Shaping a helical minibinder against NusB

The starting design is a minibinder that lays two helices against NusB, a transcription antitermination protein, here from Chlamydiia. The structures and outcomes that follow all come from computational predictions of the interface, not from measurements.

Target sequence: MALPKQKFRELVFQLLYSKDIGDVTDKEMVPLMMNQLKVAKSAVREAQEYVKQIMVNRGAIDEKIGEHSASYSFSRIQVIERNIMRLAVFEMLHDPSTPEKVSISEAIRLARKFATPESANFINAVLDNIYKSTQGVQPESDDITKSIEALTKSEEAAHDAAKATPPTIESEGDLFSEE

Starting binder: MSFEIQKELMKIKRLLLELRRSLRIVKRDDDDDDDDDDDDDDDERQNALFMIIILLLIIFKSVRKLKKEMKEEKE

Computed backbone of the complex, before any changes:
């Protein structure tokens, strides 16, 4: 590829978005991208070919996204978000030249550039879960986060209980139950 | 025919919502700081404007299609 990989990902995303949001043909997109993004025709053609590879795998990619986006059905995911994730998941599963963490970081960059910080957070959560499943690790990061939040609340509750109630030494049955 | 017109109208509505979101993203760089004097490496700005251009093109094609369908229905 002649373009830097970051710029290439941007072309691929913009093609994915365009195909998803409307009926713009590959032929129509070539001059638009060349003129508006100042890129060579060969770069557009390479990005279009990469998009074709993604689309061949789209069903499996979308299924993986839906499995790891528990709070949202796939049909409720915004067009920008799903196409950023399609690119990232394809890279993670099918492009061994890119470390999977790089694919996630790039998806977050794209989300901040083309979407919102909220979208970036959502995409990060979904892709992180997918990453863990590809590593054979159960996705426990949500459980760990929930555990940290519960621990924080427990510390606050213990602090409040210490103010209101003495420690439970006299109520601990071990001293009395042993005899 | 009426179904095709309704389908195209729903598409246009969805596209307008996407356009509104894209415009808000561009505008959220807060007015009027002084950063807009930097006109050369505007890769980020070029990409945002391209997304808007794509949306406008698709909306234009959908409106033309809708106008053709409405004209054919009246004939």
């Amino acid at each position: 590829m002649a373009l830097p990989k970051q710029k290439f990902r941007e072309l691929v995303f913009q093609l994915l978005y365009s195909k998803d949001i409307g009926d713009v043909t590959d032929k129509e997109m070539v001059p638009l991208m060349m003129n508006q993004l100042k890129v060579a025709k060969s770069a557009v053609r390479e990005a279009q070919e990469y998009v074709k590879q993604i689309m061949v795998n789209r069903g499996a990619i979308d299924e993986k996204i839906g499995e790891h986006s528990a709070s949202y059905s796939f049909s409720r995911i915004q067009v920008i978000e799903r196409n950023i994730m399609r690119l990232a998941v394809f890279e993670m599963l099918h492009d061994p030249s890119t470390p999977e963490k790089v694919s996630i970081s790039e998806a977050i960059r794209l989300a901040r550039k083309f979407a919102t910080p909220e979208s970036a957070n959502f995409i990060n959560a979904v892709l992180d879960n997918i990453y863990k499943s590809t590593q054979g690790v159960q996705p426990e990061s949500d459980d760990i986060t929930k555990s940290i939040e519960a621990l924080t609340k427990s510390e606050e509750a213990a602090h409040d209980a210490a103010k209101a109630t003495p420690p439970t030494i006299e109520s601990e049955g071990d001293l009395f139950s042993e005899e | 025919m009426s179904f095709e017109i309704q389908k195209e109208l729903m598409k246009i509505k969805r596209l307008l919502l996407e356009l509104r979101r894209s415009l808000r993203i561009v505008k959220r760089d807060d007015d009027d700081d002084d950063d807009d004097d930097d006109d050369d490496d505007d890769d980020e700005r070029q990409n945002a404007l391209f997304m808007i251009i794509i949306l406008l093109l698709i909306i234009f094609k959908s409106v033309r299609k809708l106008k053709k369908e409405m004209k054919e229905e009246k004939e």

The binder's first helix rests L15 and E18 against the target's I21, while R28 hydrogen bonds to the target's backbone. Its second helix sets F50, M51, I54, L55 and I58 into a largely hydrophobic surface, with salt bridges from D43 and K61 at either end. Each mutant makes substitutions in the incumbent, the leading design at that point, and is compared with it.

What does D43E+F50Y do to the second helix? It is predicted to diminish binding. In the starting design, D43 pairs with the target's K7 and K113, and F50 nestles among its Q14, M29, L32, M33, Q36 and L37. The mutant cannot be placed reliably, so it is unclear whether the longer acid or the added hydroxyl is responsible.

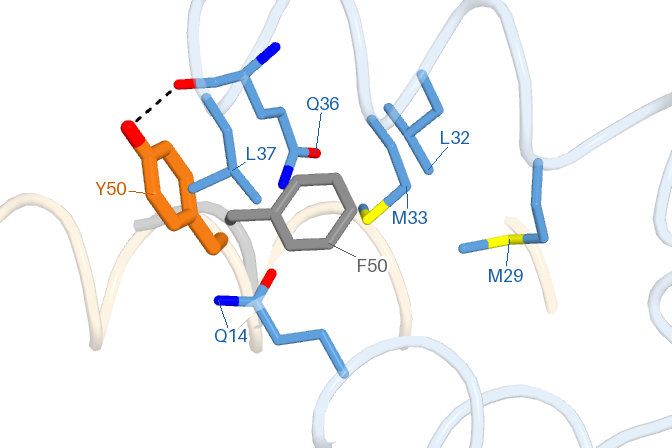
F50Y beside the target's Q14, M29, L32, M33, Q36 and L37, with the old side chain gray, the new one orange and target residues blue. Each close-up shows one of several predicted models, with close polar atoms joined by dashes; the text goes by what most predictions agree on, which may be fewer bonds.

How does K11R+K61N fare? Predicted binding is diminished. The binder's K11 forms a salt bridge with the target's D23, while K61 reaches that residue's backbone and the charge of E28. Arginine stays positive, but asparagine is short and neutral, which may cost the E28 pairing. The mutant's position is too uncertain to confirm this.

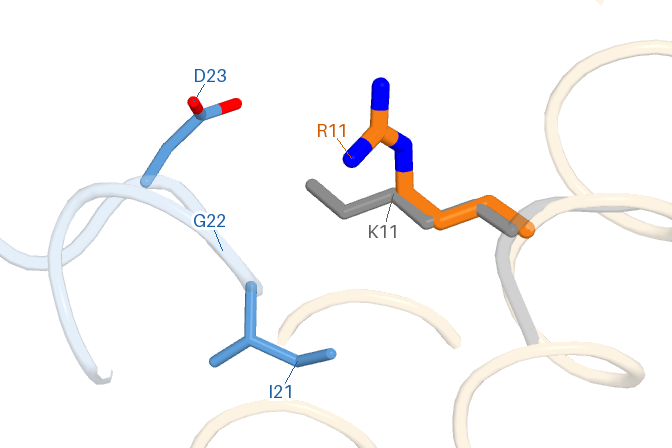
K11R, overlaid on the earlier pose, near the target's I21, G22 and D23.

What about two phenylalanines, E18F+N47F? The pair is predicted to diminish binding, and no dependable arrangement emerges. Binder E18 leans on the target's I21, and N47 hydrogen bonds to its E10 and Q14. A phenyl ring cannot replace those bonds, a plausible cost, though neither substitution is tested alone.

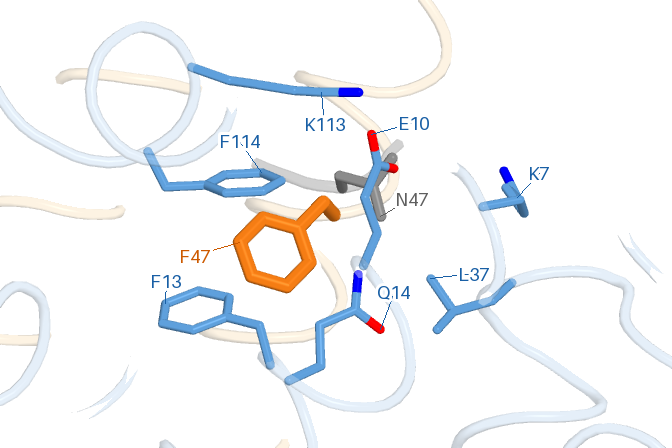
N47F among the target's E10, Q14, K113 and F114.

Does branching matter, as in L15V+L55I? Predicted binding stays about level. V15 only grazes the target's I21, and I55 keeps the target's Y17 but lets go of I21. Meanwhile the binder's E18 settles against the target's Y17 and its R21 against I80, perhaps offsetting the losses. The starting design remains the incumbent.

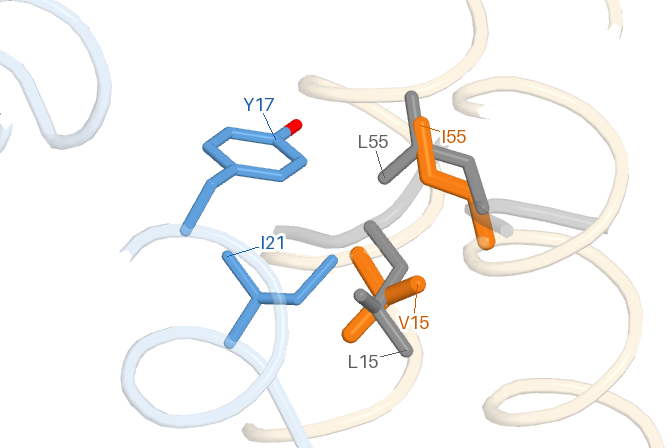
L15V+L55I beside the target's Y17 and I21.

What comes of I58L+K61R? It is predicted to boost binding and becomes the incumbent. L58 covers the target's I21, G22 and V24, just as isoleucine did. R61 keeps the salt bridge to the target's E28, though the bond to its D23 backbone goes, and binder I54 and L55 each shed a contact. The contacts do not explain the gain, but both positions keep their chemical character.

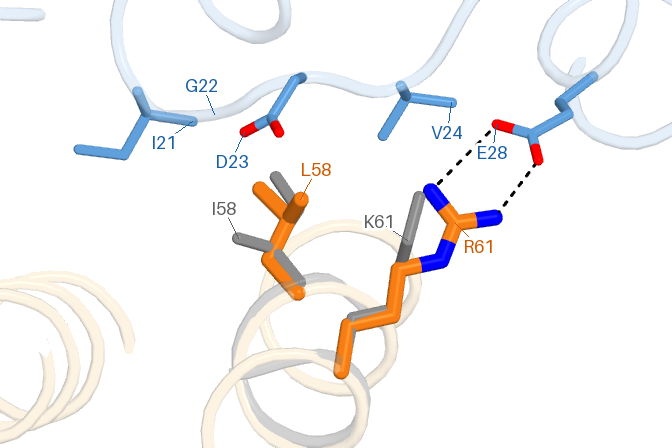
I58L+K61R by the target's I21, G22, D23, V24 and E28, with the old binder overlaid on the new pose.

And tyrosine with a different partner, E8T+F50Y? This is predicted to diminish binding. Binder position 8 has no lasting contact either way. Y50 gains a hydrogen bond to the target's S18 but loses L32, and the binder's D43 loses its salt bridge to the target's K113. Both mutants carrying F50Y fall behind, suggesting that this mostly greasy pocket prefers a ring without a hydroxyl.

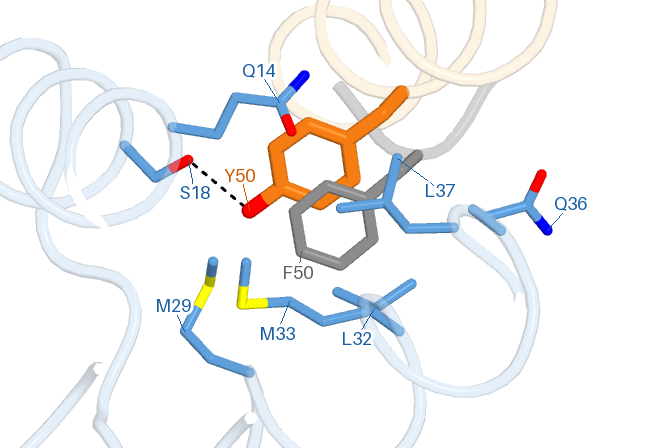
F50Y amid the target's Q14, S18, M29, L32, M33, Q36 and L37.

How does the first helix take R14V+E18Y? Predicted binding is sharply diminished. Binder R14 has no consistent partner, but the incumbent's E18 hydrogen bonds to the target's Y17 and touches I21. A bulky ring may disrupt that arrangement, although the mutant has no trustworthy placement to inspect.

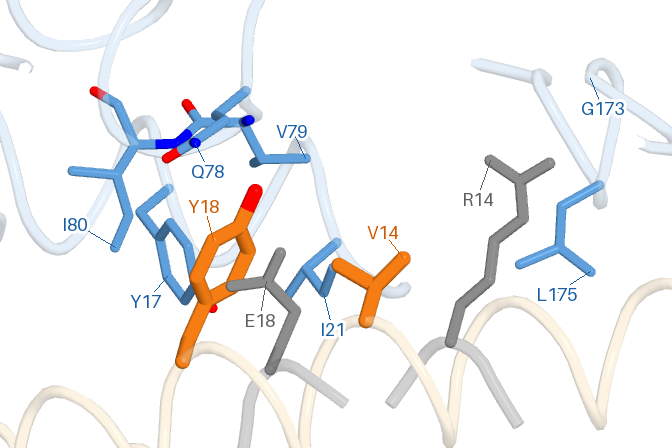
R14V+E18Y, overlaid on the earlier pose, near the target's Y17, I21, V79 and I80.

What happens when two hydrophobic residues turn polar in L49N+I53S? A boost in binding is predicted, and both carry forward. I53 merely leaned on the target's Q36, whereas S53 hydrogen bonds to it, and N49 brushes it where leucine had no regular contact. Polar groups probably suit this glutamine better. Elsewhere the binder's R21 gains a salt bridge to the target's E81, while L55 loosens from the target's I21.

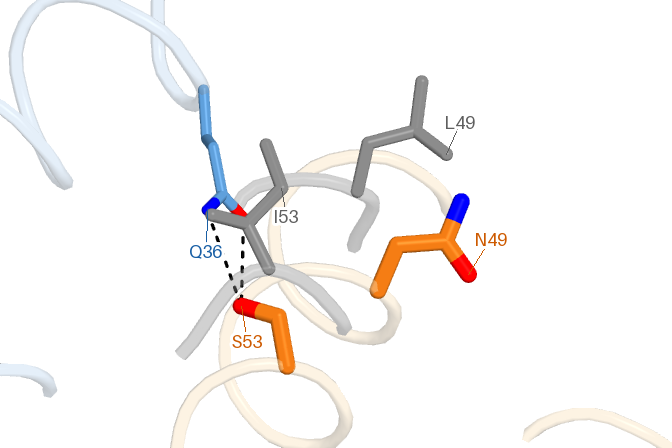
L49N+I53S next to the target's Q36.

Where does L57M+R61Y land? It is predicted to diminish binding greatly. Binder L57 only skims the target's V24 and L32, while R61 pairs with its E28. The mutant's docking is unresolved, but both mutants that remove the charge at position 61 lose ground, consistent with that salt bridge mattering.

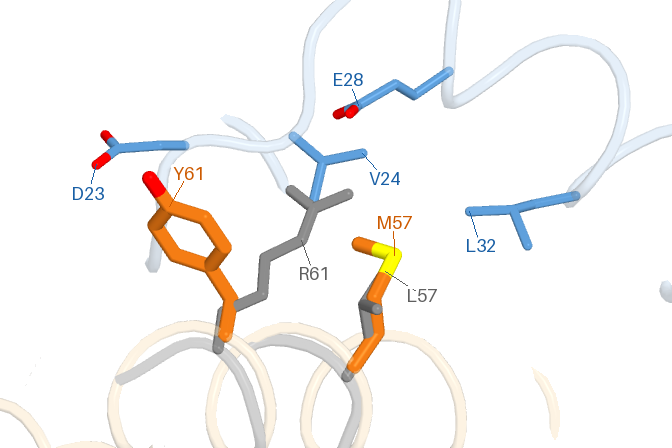
L57M+R61Y, overlaid on the earlier pose, near the target's D23, V24, E28 and L32.

What does L55T do alone? It is predicted to boost binding, giving a new incumbent. Leucine and threonine both make only glancing contact with the target's Y17 and I21. The changes lie elsewhere: binder E18 closes on the target's Y17, R21 on I80, and R28 on the K113 backbone, while N47 and I54 each give up a contact. A smaller side chain may let the first helix sit closer.

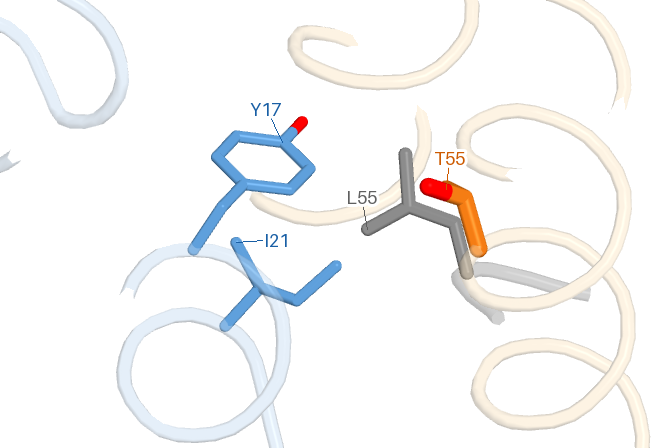
L55T beside the target's Y17 and I21.

How about L15F+R28F? A large drop in binding is predicted. R28 hydrogen bonds to the backbone of the target's R112, K113 and A115, whereas F28 finds no stable partner. F15 also has a lighter hold on the target's I21 than leucine, and the binder's R21 loses its salt bridge. Phenylalanine cannot donate hydrogen bonds to backbone carbonyls, which likely accounts for part of the drop.

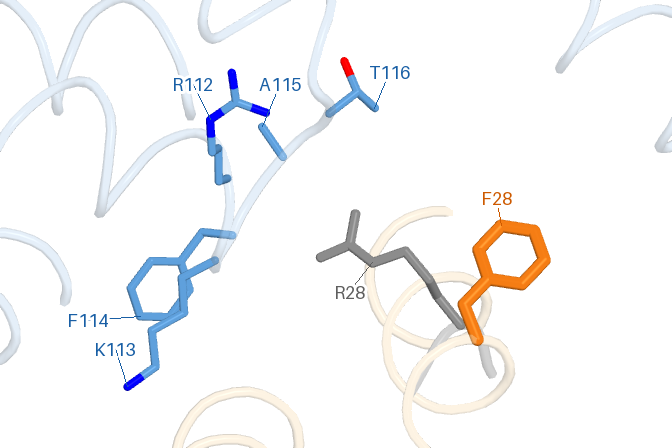
R28F by the target's R112, K113, F114 and A115.

Does the extra methyl group of S22T register? Predicted binding is essentially unchanged, and the incumbent stays. Either side chain just brushes the target's Y17. The binder's I54 regains the target's M29, to no evident benefit.

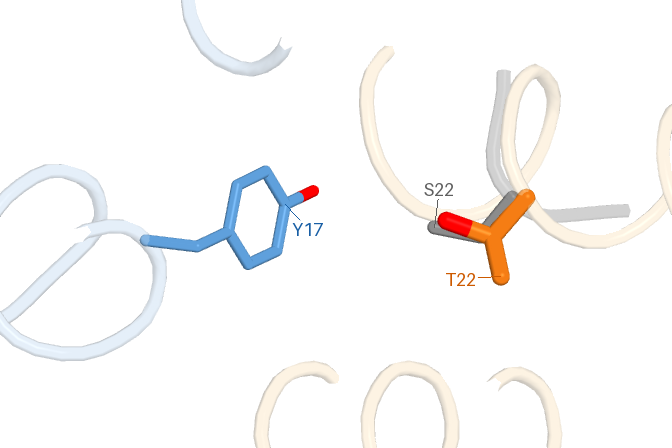
S22T near the target's Y17.

What does I54K bring? It is predicted to diminish binding severely, leaving no credible placement. Binder I54 makes only light contacts, but it is surrounded by the target's S18, I21, V24, M29 and L32. Lysine would probably bury a charge in these mostly nonpolar surroundings, so light contact need not mean freedom to change.

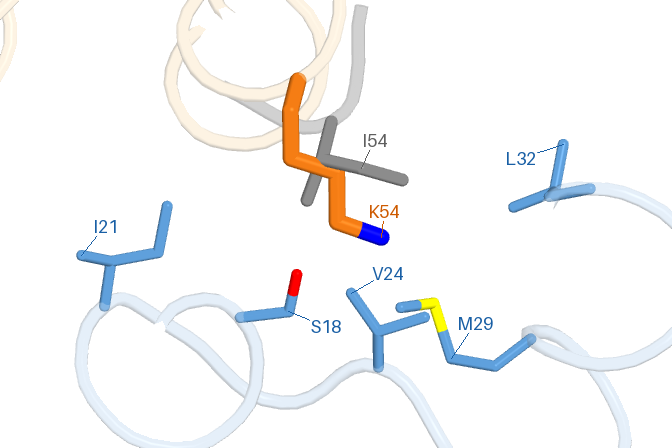
I54K, overlaid on the earlier pose, among the target's S18, I21, V24, M29 and L32.

What follows from D40E+E44T? This pair is predicted to boost binding and takes over as incumbent. D40 had no regular partner, but the longer E40 forms a salt bridge with the target's K113, and T44 rests against that lysine as glutamate did. The acid's extra reach may be what helps, though the two are not tested apart. Binder I54 also regains the target's M29, while M51 loses its F114.

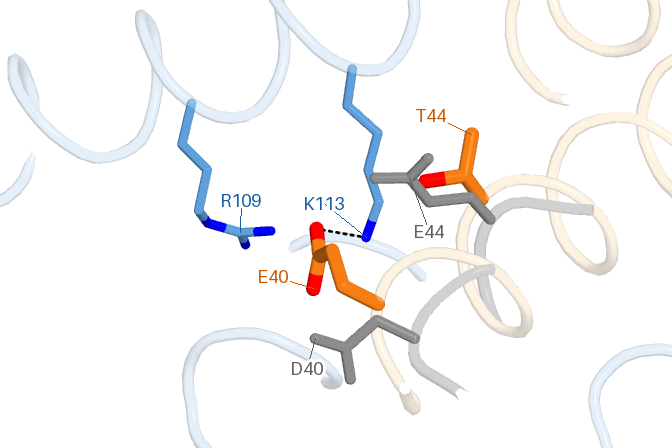
D40E+E44T near the target's R109 and K113.

What is the effect of L15I+E18F? Predicted binding is heavily diminished. E18 hydrogen bonded to the target's Y17 and lay against I21 and V79, while F18 meets I80 instead. I15 leaves the target's I21 and skims Y17. The binder shifts, and its R21 loses the target's Q78 and I80. New contacts along the second helix apparently fail to compensate.

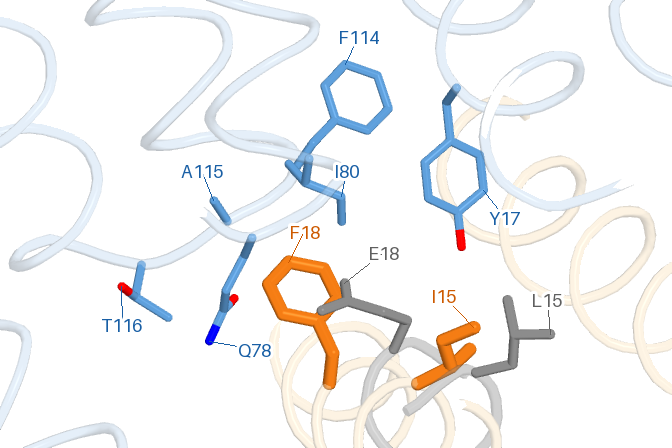
L15I+E18F near the target's Y17, Q78, I80 and F114, with the old binder overlaid on the new pose.

What does E18I+F50P do? It is predicted to diminish binding. I18 retains the target's I21 and V79 but cannot hydrogen bond to Y17. P50 touches the target's Q14 and F114, abandoning M29, L32, M33, Q36 and L37, and the binder shifts. Proline probably leaves the pocket underfilled and may also strain the helix.

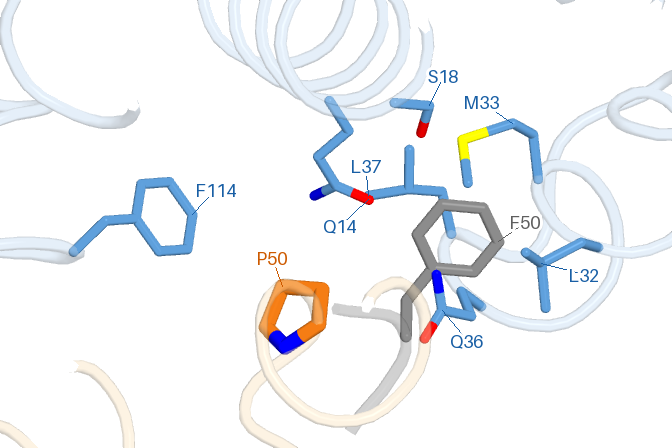
F50P by the target's Q14, L32, M33, Q36, L37 and F114.

The best design overall carries D40E+E44T+L49N+I53S+L55T+I58L+K61R. It is predicted to bind far better than the start, with a confidently modelled interface.

Final binder: MSFEIQKELMKIKRLLLELRRSLRIVKRDDDDDDDDDDDEDDDTRQNANFMISITLLLIFRSVRKLKKEMKEEKE

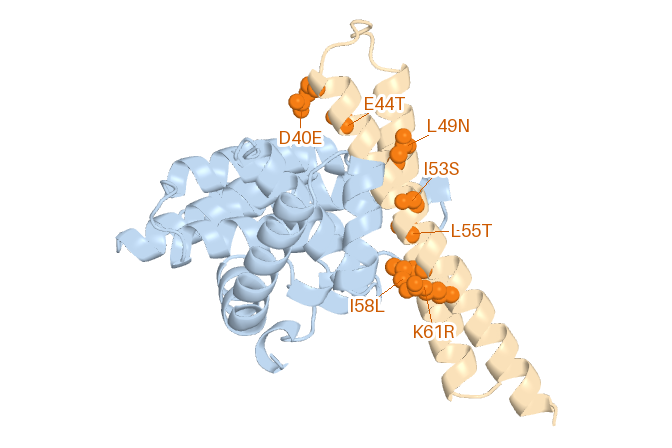
The final complex, with the target pale blue, the binder pale orange and side chains that differ from the start as orange spheres.

The predictions favor a hydrophobic center on the binder's second helix: phenylalanine at 50 for the target's M29, L32, M33 and L37, methionine at 51 against F13 and Y17, isoleucine at 54 beside M29, and leucine at 58 over I21 and V24. Small threonine suits binder position 55.

Around that center, they favor matched polar groups: binder acids at 40 and 43 for the target's K113, asparagine at 47 for E10 and Q14, serine at 53 for Q36, and a positive charge at 61 for E28. On the first helix, they favor keeping L15 against the target's I21, E18 for Y17, R21 for Q78 and E81, and R28 for the backbone around K113.

The clearest thing to avoid is lysine at binder position 54. With less certainty, since these came in pairs, the predictions also disfavor tyrosine or proline at 50, loss of glutamate at 18, phenylalanine at 28 or 47, and an uncharged residue at 61.